Side-chain replacements in a minibinder against ribosomal protein S12

The starting design was a helical minibinder of 69 residues, modelled against 40S ribosomal protein S12 from Myxobolidae.

Target sequence: MEEGSDPSKDLLKRLIISARFFDALSMGINESVRSLETRDAQLCVLAGDCDEANYVALVNGLAKENSVPLYKFPHGQKKLGEMLGLCKMDREGKPRKVIRCSCFVVRNKASDASVADMIKSLVSS

Starting binder: GEEEEEEIEELERRLKKFRFFRRFVRSSIAYKLLRSRRRKILMLKIIKSLAEKVESGEMSDDEAEEILR

Co-folded model of the target and the binder:
């Protein structure tokens, strides 16, 4: 178990909870690309351990072209999956495995002022 | 350009043997919406990296599909 006094991670956790409440999360490369290309994105988050150059180039290019803030999460894909709640369930309904997630997008549906403030704080840190 | 289109065709040809790729292409609105050939090539190269892991046994086909969801 990691223990963090990492304020950016805590802020991102709160942002994810809020975006989930609004049903505004696009998780994984397919959903994220769709949201970016359709200009339905106000934040893009990329995991810091994503070392696939083509993946990084694709996400950076889409975010820049569509004027979407990009936050590089300083932890890994597994941690990001945990924060997003991406868990496989076994037949007994217990979490078996965390699904790694390299990127996600907060879509414009989360139009609340507190979401916008959290995004601004996150990308300015 | 024509070089980029040839690269897309070659990558798609090499990848179509993988079930997770065929399902991705059939269902992916994002792949269809990619506006530039360069971005399509980047996506196909990401998928190629996953396919290499599936072929080596490092990753299952289902795991690759999940990464592309």
């Amino acid at each position: 178990m990691e223990e963090g006094s990492d304020p950016s991670k805590d802020l991102l956790k709160r942002l994810i909870i809020s975006a989930r409440f609004f049903d505004a999360l696009s998780m994984g490369i397919n959903e994220s690309v769709r949201s970016l290309e359709t200009r339905d994105a106000q934040l893009c988050v990329l995991a810091g351990d994503c070392d696939e150059a083509n993946y990084v180039a694709l996400v950076n290019g889409l975010a820049k072209e569509n004027s979407v803030p990009l936050y590089k999460f300083p932890h890994g894909q597994k941690k990001l999956g945990e924060m997003l709640g991406l868990c496989k369930m076994d037949r007994e309904g217990k979490p078996r495995k965390v699904i790694r997630c390299s990127c996600f997008v907060v879509r414009n549906k989360a139009s609340d002022a507190s979401v916008a403030d959290m995004i601004k704080s996150l990308v300015s840190s | 350009g024509e070089e980029e289109e040839e690269e897309i065709e070659e990558l798609e040809r090499r990848l179509k043997k993988f079930r997770f790729f065929r399902r991705f292409v059939r269902s992916s609105i994002a792949y269809k919406l990619l506006r530039s050939r360069r971005r399509k090539i980047l996506m196909l190269k990401i998928i190629k990296s996953l396919a290499e892991k599936v072929e080596s046994g490092e990753m299952s086909d289902d795991e690759a599909e999940e990464i592309l969801r």

The binder's third helix and the following loop lay against target Asn30, Val33, Arg34 and Glu37. Its fourth helix set Arg39, Leu42, Met43 and Ile46 against a surface centred on target Leu58, while its acidic fifth helix reached target Lys97 and Ile99. All structures and binding effects here are computed estimates that only experiments could confirm. Each round made replacements in the parent, meaning the best binder so far.

Round 1. Methionine went in place of Val25, and glutamate in place of both Asp61 and Asp62, none of which had touched the target consistently. Computed binding went up sharply, and this became the parent. Only Glu62 made a contact, a salt bridge to target Lys88, and binder Leu33 and Leu34 found new packing. Glutamate's extra reach may have helped, but the three replacements were not tested separately.

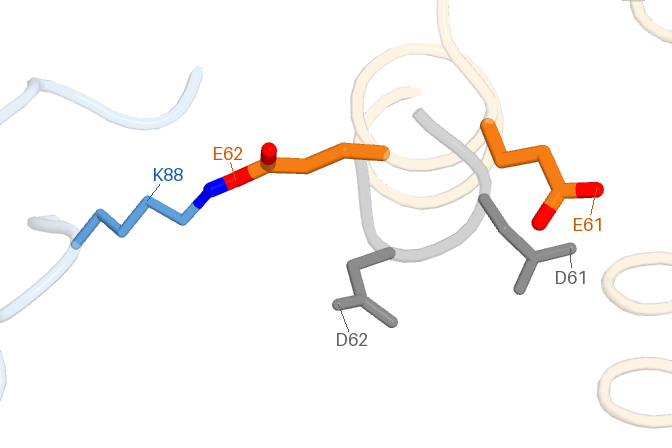
Glutamates in place of Asp61 and Asp62 with target Lys88, showing old side chains in gray, new ones in orange and target residues in blue. Each close-up shows one of several predicted models, with close polar atoms joined by dashes; only those that persist from model to model count as bonds in the text.

Round 2. Lysine was put in place of Arg35, and isoleucine in place of Ala51. Arg35 had formed a salt bridge with target Glu37 but sat near the like charge of target Arg39; Ala51 had no lasting contact. The pair was computed to be favorable and was carried forward. Lys35 lost the salt bridge but hydrogen-bonded to the backbone of target Glu37 and no longer crowded the arginine. Less repulsion is a plausible reason, although Ile51, still out of contact, could have contributed.

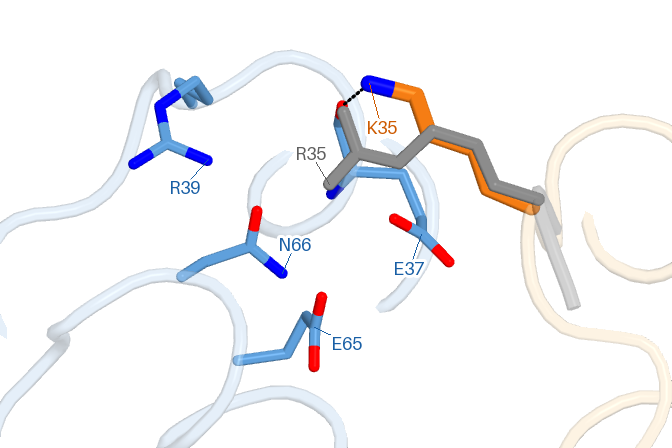
Lysine in place of Arg35, with target Glu37, Arg39, Glu65 and Asn66.

Round 3. The replacement was methionine in place of Ile67, which had rested on target Tyr55. Computed binding was essentially unchanged, so the parent stayed. Met67 touched target Glu52 as well as Tyr55, suggesting that either hydrophobic side chain could cover this spot.

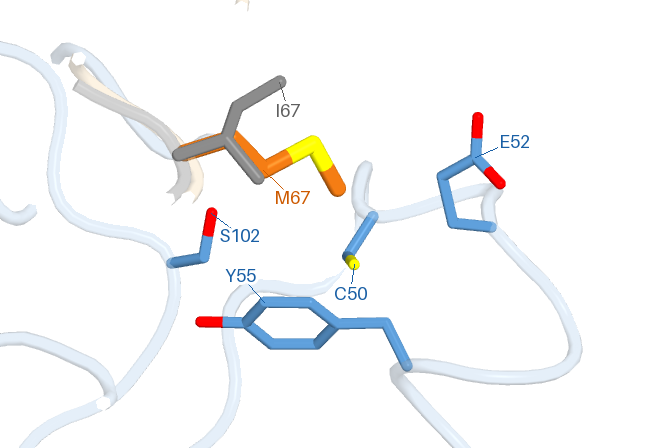
Methionine in place of Ile67, with target Cys50, Glu52, Tyr55 and Ser102.

Round 4. Methionine in place of Ile67, the neighbor of target Tyr55, was combined with methionine in place of Glu12 and asparagine in place of Arg23, both off the interface. The set was computed to be unfavorable and was dropped. Met67 still lay on target Tyr55, and the other two touched nothing steadily. Since Met67 alone had been neutral, suspicion fell on the removal of the two charged residues.

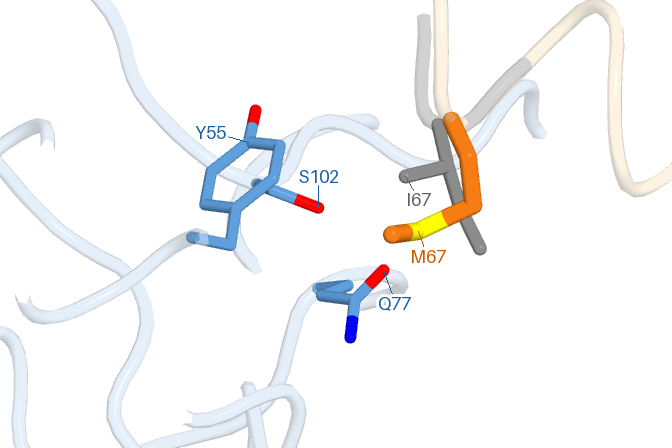
Methionine in place of Ile67, with target Tyr55, Gln77 and Ser102.

Round 5. Methionine in place of Glu12, a first-helix residue with no regular target partner, was tried alone. Computed binding went down, and the parent was retained. Met12 made no contact either, though binder Glu66 lost a salt bridge to target Lys97. This replacement could account for the previous round's loss, but its local contacts offered no explanation.

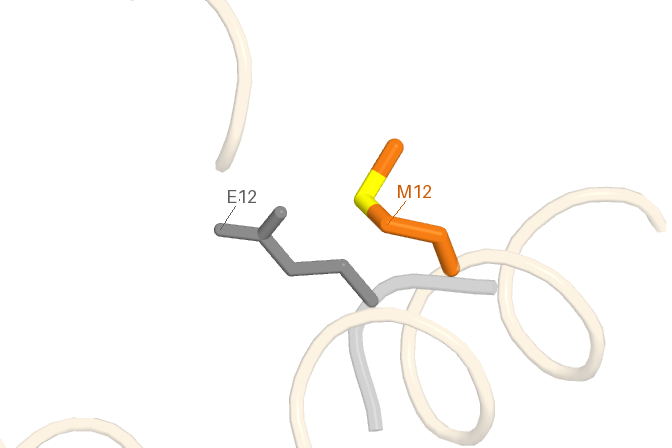
Methionine in place of Glu12, with the old binder laid onto the new pose and no target residue near enough to draw.

Round 6. Isoleucine went in place of Arg69, the terminal residue, whose backbone had hydrogen-bonded to target Asn30. This was computed to be strongly unfavorable and was discarded. The backbone now bonded to that of target Ile29, and salt bridges from binder Lys53, Glu62 and Glu66 disappeared. The replacement may have shifted the binder's end and pulled those charges out of register.

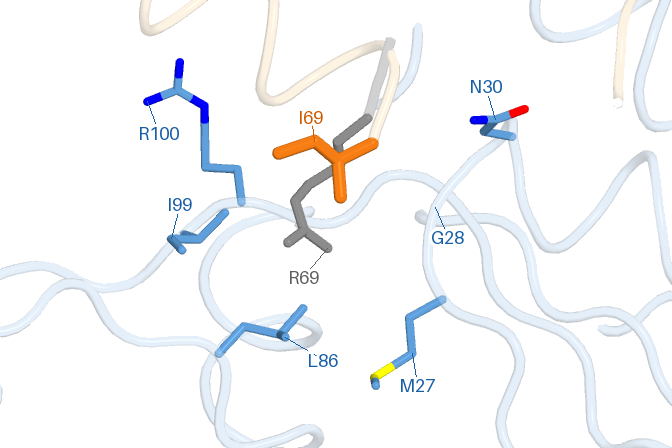
Isoleucine in place of Arg69, with target Met27, Gly28, Asn30, Leu86, Ile99 and Arg100.

Round 7. Arginine in place of Glu6, which lay off the interface, accompanied methionine in place of Ile67, which lay on target Tyr55. Computed binding held about level, leaving the parent as it was. Met67 again reached target Glu52 and Tyr55, while Arg6 found no partner. The charge reversal apparently mattered little there.

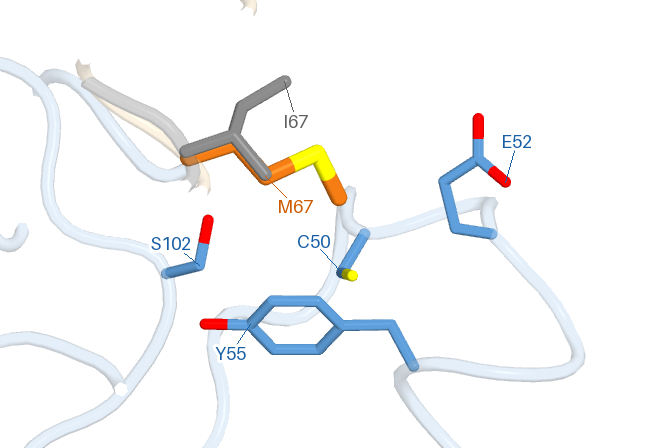
Methionine in place of Ile67, with target Cys50, Glu52, Tyr55 and Ser102.

Round 8. Tyrosine was put in place of Ser27, a second-helix residue without a stable target contact. Computed binding went up, making this the new parent. The backbones of binder Tyr27 and Ile29 now hydrogen-bonded to target Asn30, while binder Ser28 gave up its bond, and binder Ala30 gained packing on target Ile29. The ring itself had no steady partner, so it probably acted indirectly, by reseating this stretch around the asparagine.

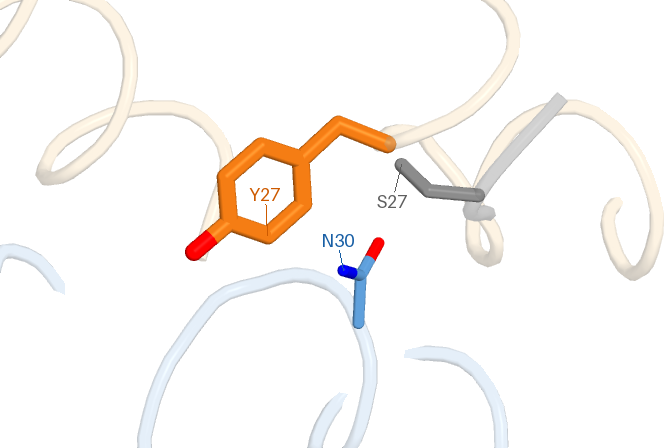
Tyrosine in place of Ser27 beside target Asn30, with the old binder laid onto the new pose.

Round 9. Glutamine went in place of both Lys45, which had leaned on target Asn54, and Arg69, whose backbone bonded to target Asn30. Computed binding fell steeply, and neither was kept. Gln45 only grazed target Asn54. Gln69 retained the backbone bond and added one to the backbone of target Arg100, but binder Tyr27 lost its hold on target Asn30. Either replacement could have been responsible; keeping the terminal hydrogen bond was evidently not enough.

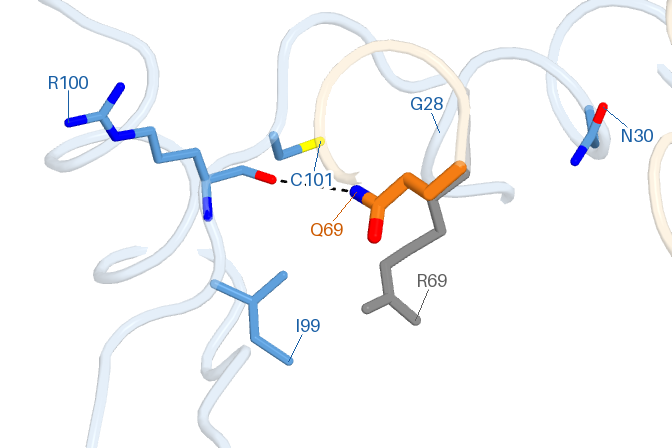
Glutamine in place of Arg69, with target Gly28, Asn30, Ile99, Arg100 and Cys101.

Round 10. Threonine was tried in place of Ala30, which had nestled against target Ile29, Asn30 and Val33 and bonded to Asn30 through its backbone. The replacement was computed to be very unfavorable and was rejected. Thr30 hydrogen-bonded to target Asn30 and touched Val33, but lost target Ile29, while binder Ile29 came away from the asparagine. A branched side chain was probably too bulky for so close an approach.

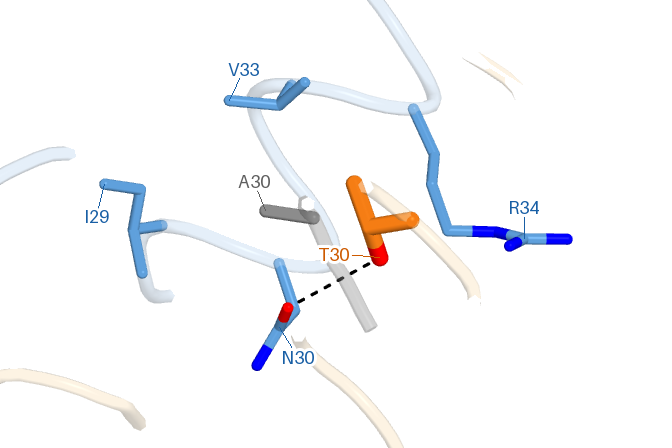
Threonine in place of Ala30, with target Ile29, Asn30, Val33 and Arg34.

Round 11. Tyrosine went in place of Glu66, which had lain against target Ile99 and formed a salt bridge with target Arg100. Computed binding dropped a long way, so the parent stood. Tyr66 kept the packing but could not supply the salt bridge, and several contacts of binder residues 27 to 30 vanished. The negative charge likely helped anchor the fifth helix to this basic loop.

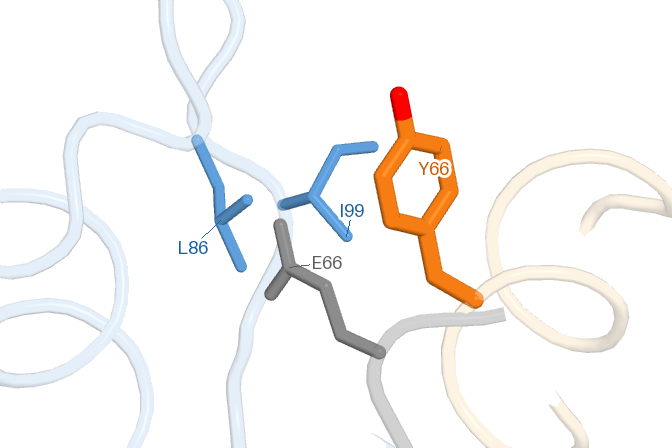
Tyrosine in place of Glu66 near target Leu86 and Ile99, with the old binder laid onto the new pose.

Round 12. Histidine was put in place of Ala30, the methyl group tucked against target Ile29, Asn30 and Val33. It was computed to be highly unfavorable and was set aside. His30 touched target Asn30 and Arg34, and the backbone bonds from binder residues 27, 29 and 30 to the asparagine were all gone. As with threonine, extra bulk seems to have held the backbone off the target.

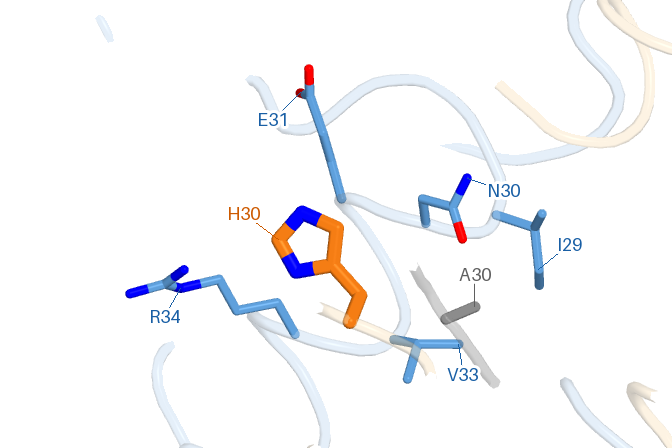
Histidine in place of Ala30, with target Ile29, Asn30, Glu31, Val33 and Arg34.

Round 13. The replacement was glutamine in place of Leu33, which had packed against target Arg34. Computed binding went down, and leucine stayed. Gln33 still touched the arginine, but binder Leu34 moved from target Leu58 to Leu62, and Tyr27 lost its backbone bond. Leucine may be the better partner for the nonpolar stem of an arginine.

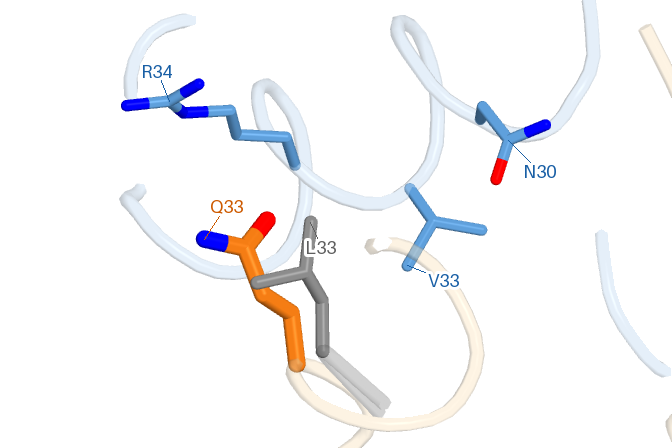
Glutamine in place of Leu33, with target Asn30, Val33 and Arg34.

Round 14. Isoleucine went in place of Tyr27, leucine in place of Lys35, and glutamine in place of Arg39. The old residues had hydrogen-bonded to target Asn30, Glu37 and Gly61 respectively, and binder Arg39 also formed a salt bridge with target Glu65. Together the replacements were computed to be strongly unfavorable, and none was kept. Ile27 scarcely reached target Asn30, and Leu35 left target Glu37 for Val33. Gln39 still packed on target Leu58 and Leu62 but offered Glu65 only a hydrogen bond. Weaker polar anchoring was the likely cost, though no single replacement could be blamed.

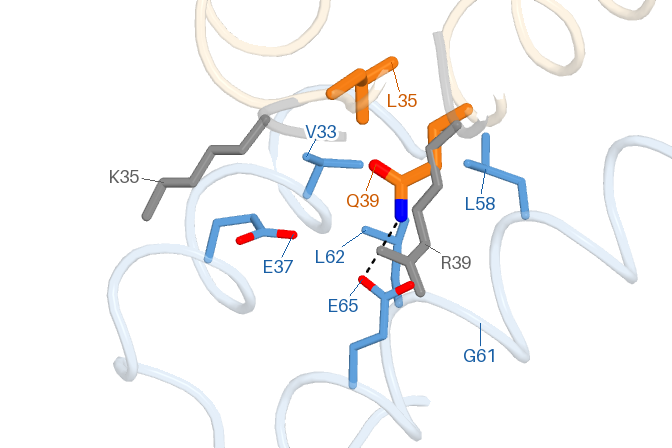
Glutamine in place of Arg39 and leucine in place of Lys35, with target Val33, Glu37, Leu58, Gly61, Leu62 and Glu65.

Round 15. Serine in place of Ile29 was paired with threonine in place of Arg69. Both old residues had bonded to target Asn30 through their backbones, and the isoleucine also packed against it. Computed binding declined, and the parent was kept. Ser29 hydrogen-bonded to target Arg34, and Thr69 bonded backbone to backbone with target Ile29. Both had let go of the asparagine, which may explain their joint effect.

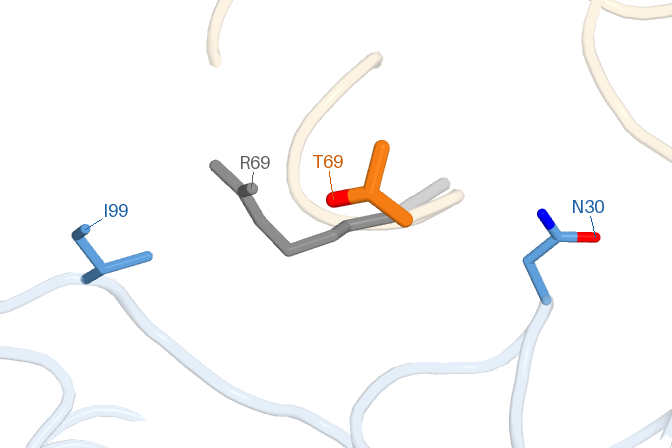
Threonine in place of Arg69, with target Asn30 and Ile99.

Round 16. Arginine went in place of Ser49, threonine in place of Glu66, and leucine in place of Arg69. The old residues had made polar contacts with target Glu52, Arg100 and Asn30 respectively. Computed binding went down heavily, and the set was abandoned. Arg49 gained a salt bridge to target Glu52, but Thr66 kept only its packing on target Ile99, and Leu69 just brushed target Met27 and Asn30. Losses at positions 66 and 69, both already sensitive, probably outweighed anything the new bridge offered.

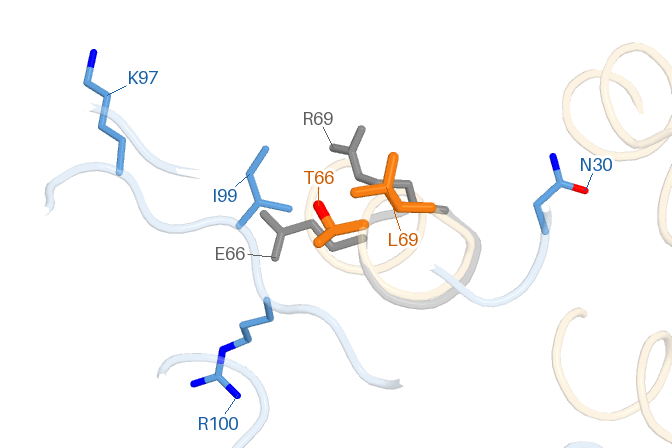
Leucine in place of Arg69 and threonine in place of Glu66, with target Asn30, Lys97, Ile99 and Arg100.

Round 17. Valine was tried in place of Arg69, with its backbone bond to target Asn30. This was computed to be unfavorable, so arginine remained. Val69 only skimmed target residues 27 to 30, and binder Glu63 lost its salt bridge to target Arg100. Arginine's length or charge may help position the terminus, although its steady contact came through the backbone, leaving the mechanism uncertain.

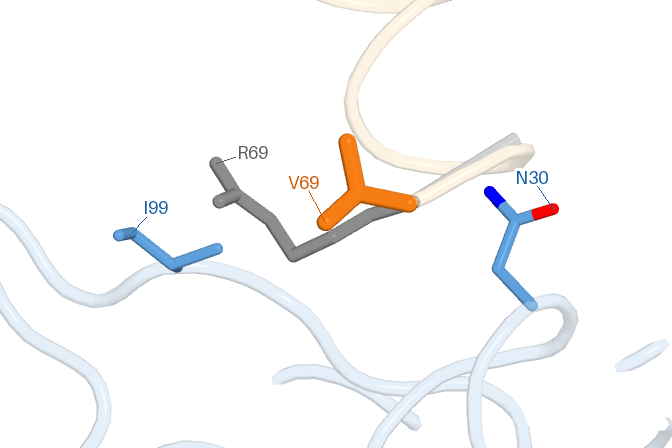
Valine in place of Arg69, with target Asn30 and Ile99.

The best design overall came from round 8, with computed binding far above the start and a confidently predicted interface. It carried Met25, Tyr27, Lys35, Ile51, Glu61 and Glu62.

Final binder: GEEEEEEIEELERRLKKFRFFRRFMRYSIAYKLLKSRRRKILMLKIIKSLIEKVESGEMSEEEAEEILR

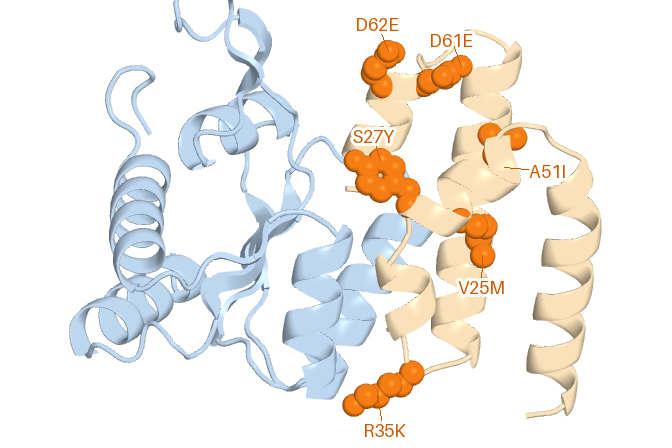
The final complex, with the target pale blue, the binder pale orange and side chains that differ from the start as orange spheres.

The predictions favored a binder that surrounded target Asn30 with backbone hydrogen bonds, here from positions 27, 29, 30, 68 and 69. That arrangement did best with tyrosine at 27, a small alanine at 30 and arginine at 69. Leucine at binder position 33 suited target Arg34. Binder Leu34, Leu42 and Ile46, never varied, covered the patch formed by target Val33, Tyr55, Ala57 and Leu58, and position 67 accepted isoleucine or methionine.

Around this patch, the predictions favored an acid at binder position 66 facing target Arg100 and, on evidence from combined replacements only, Lys35 and Arg39 facing target Glu37 and Glu65. They argued against bulk at position 30, glutamine at 33, loss of the charge at 66, uncharged residues at 69, and methionine in place of Glu12, even though that residue lay off the interface.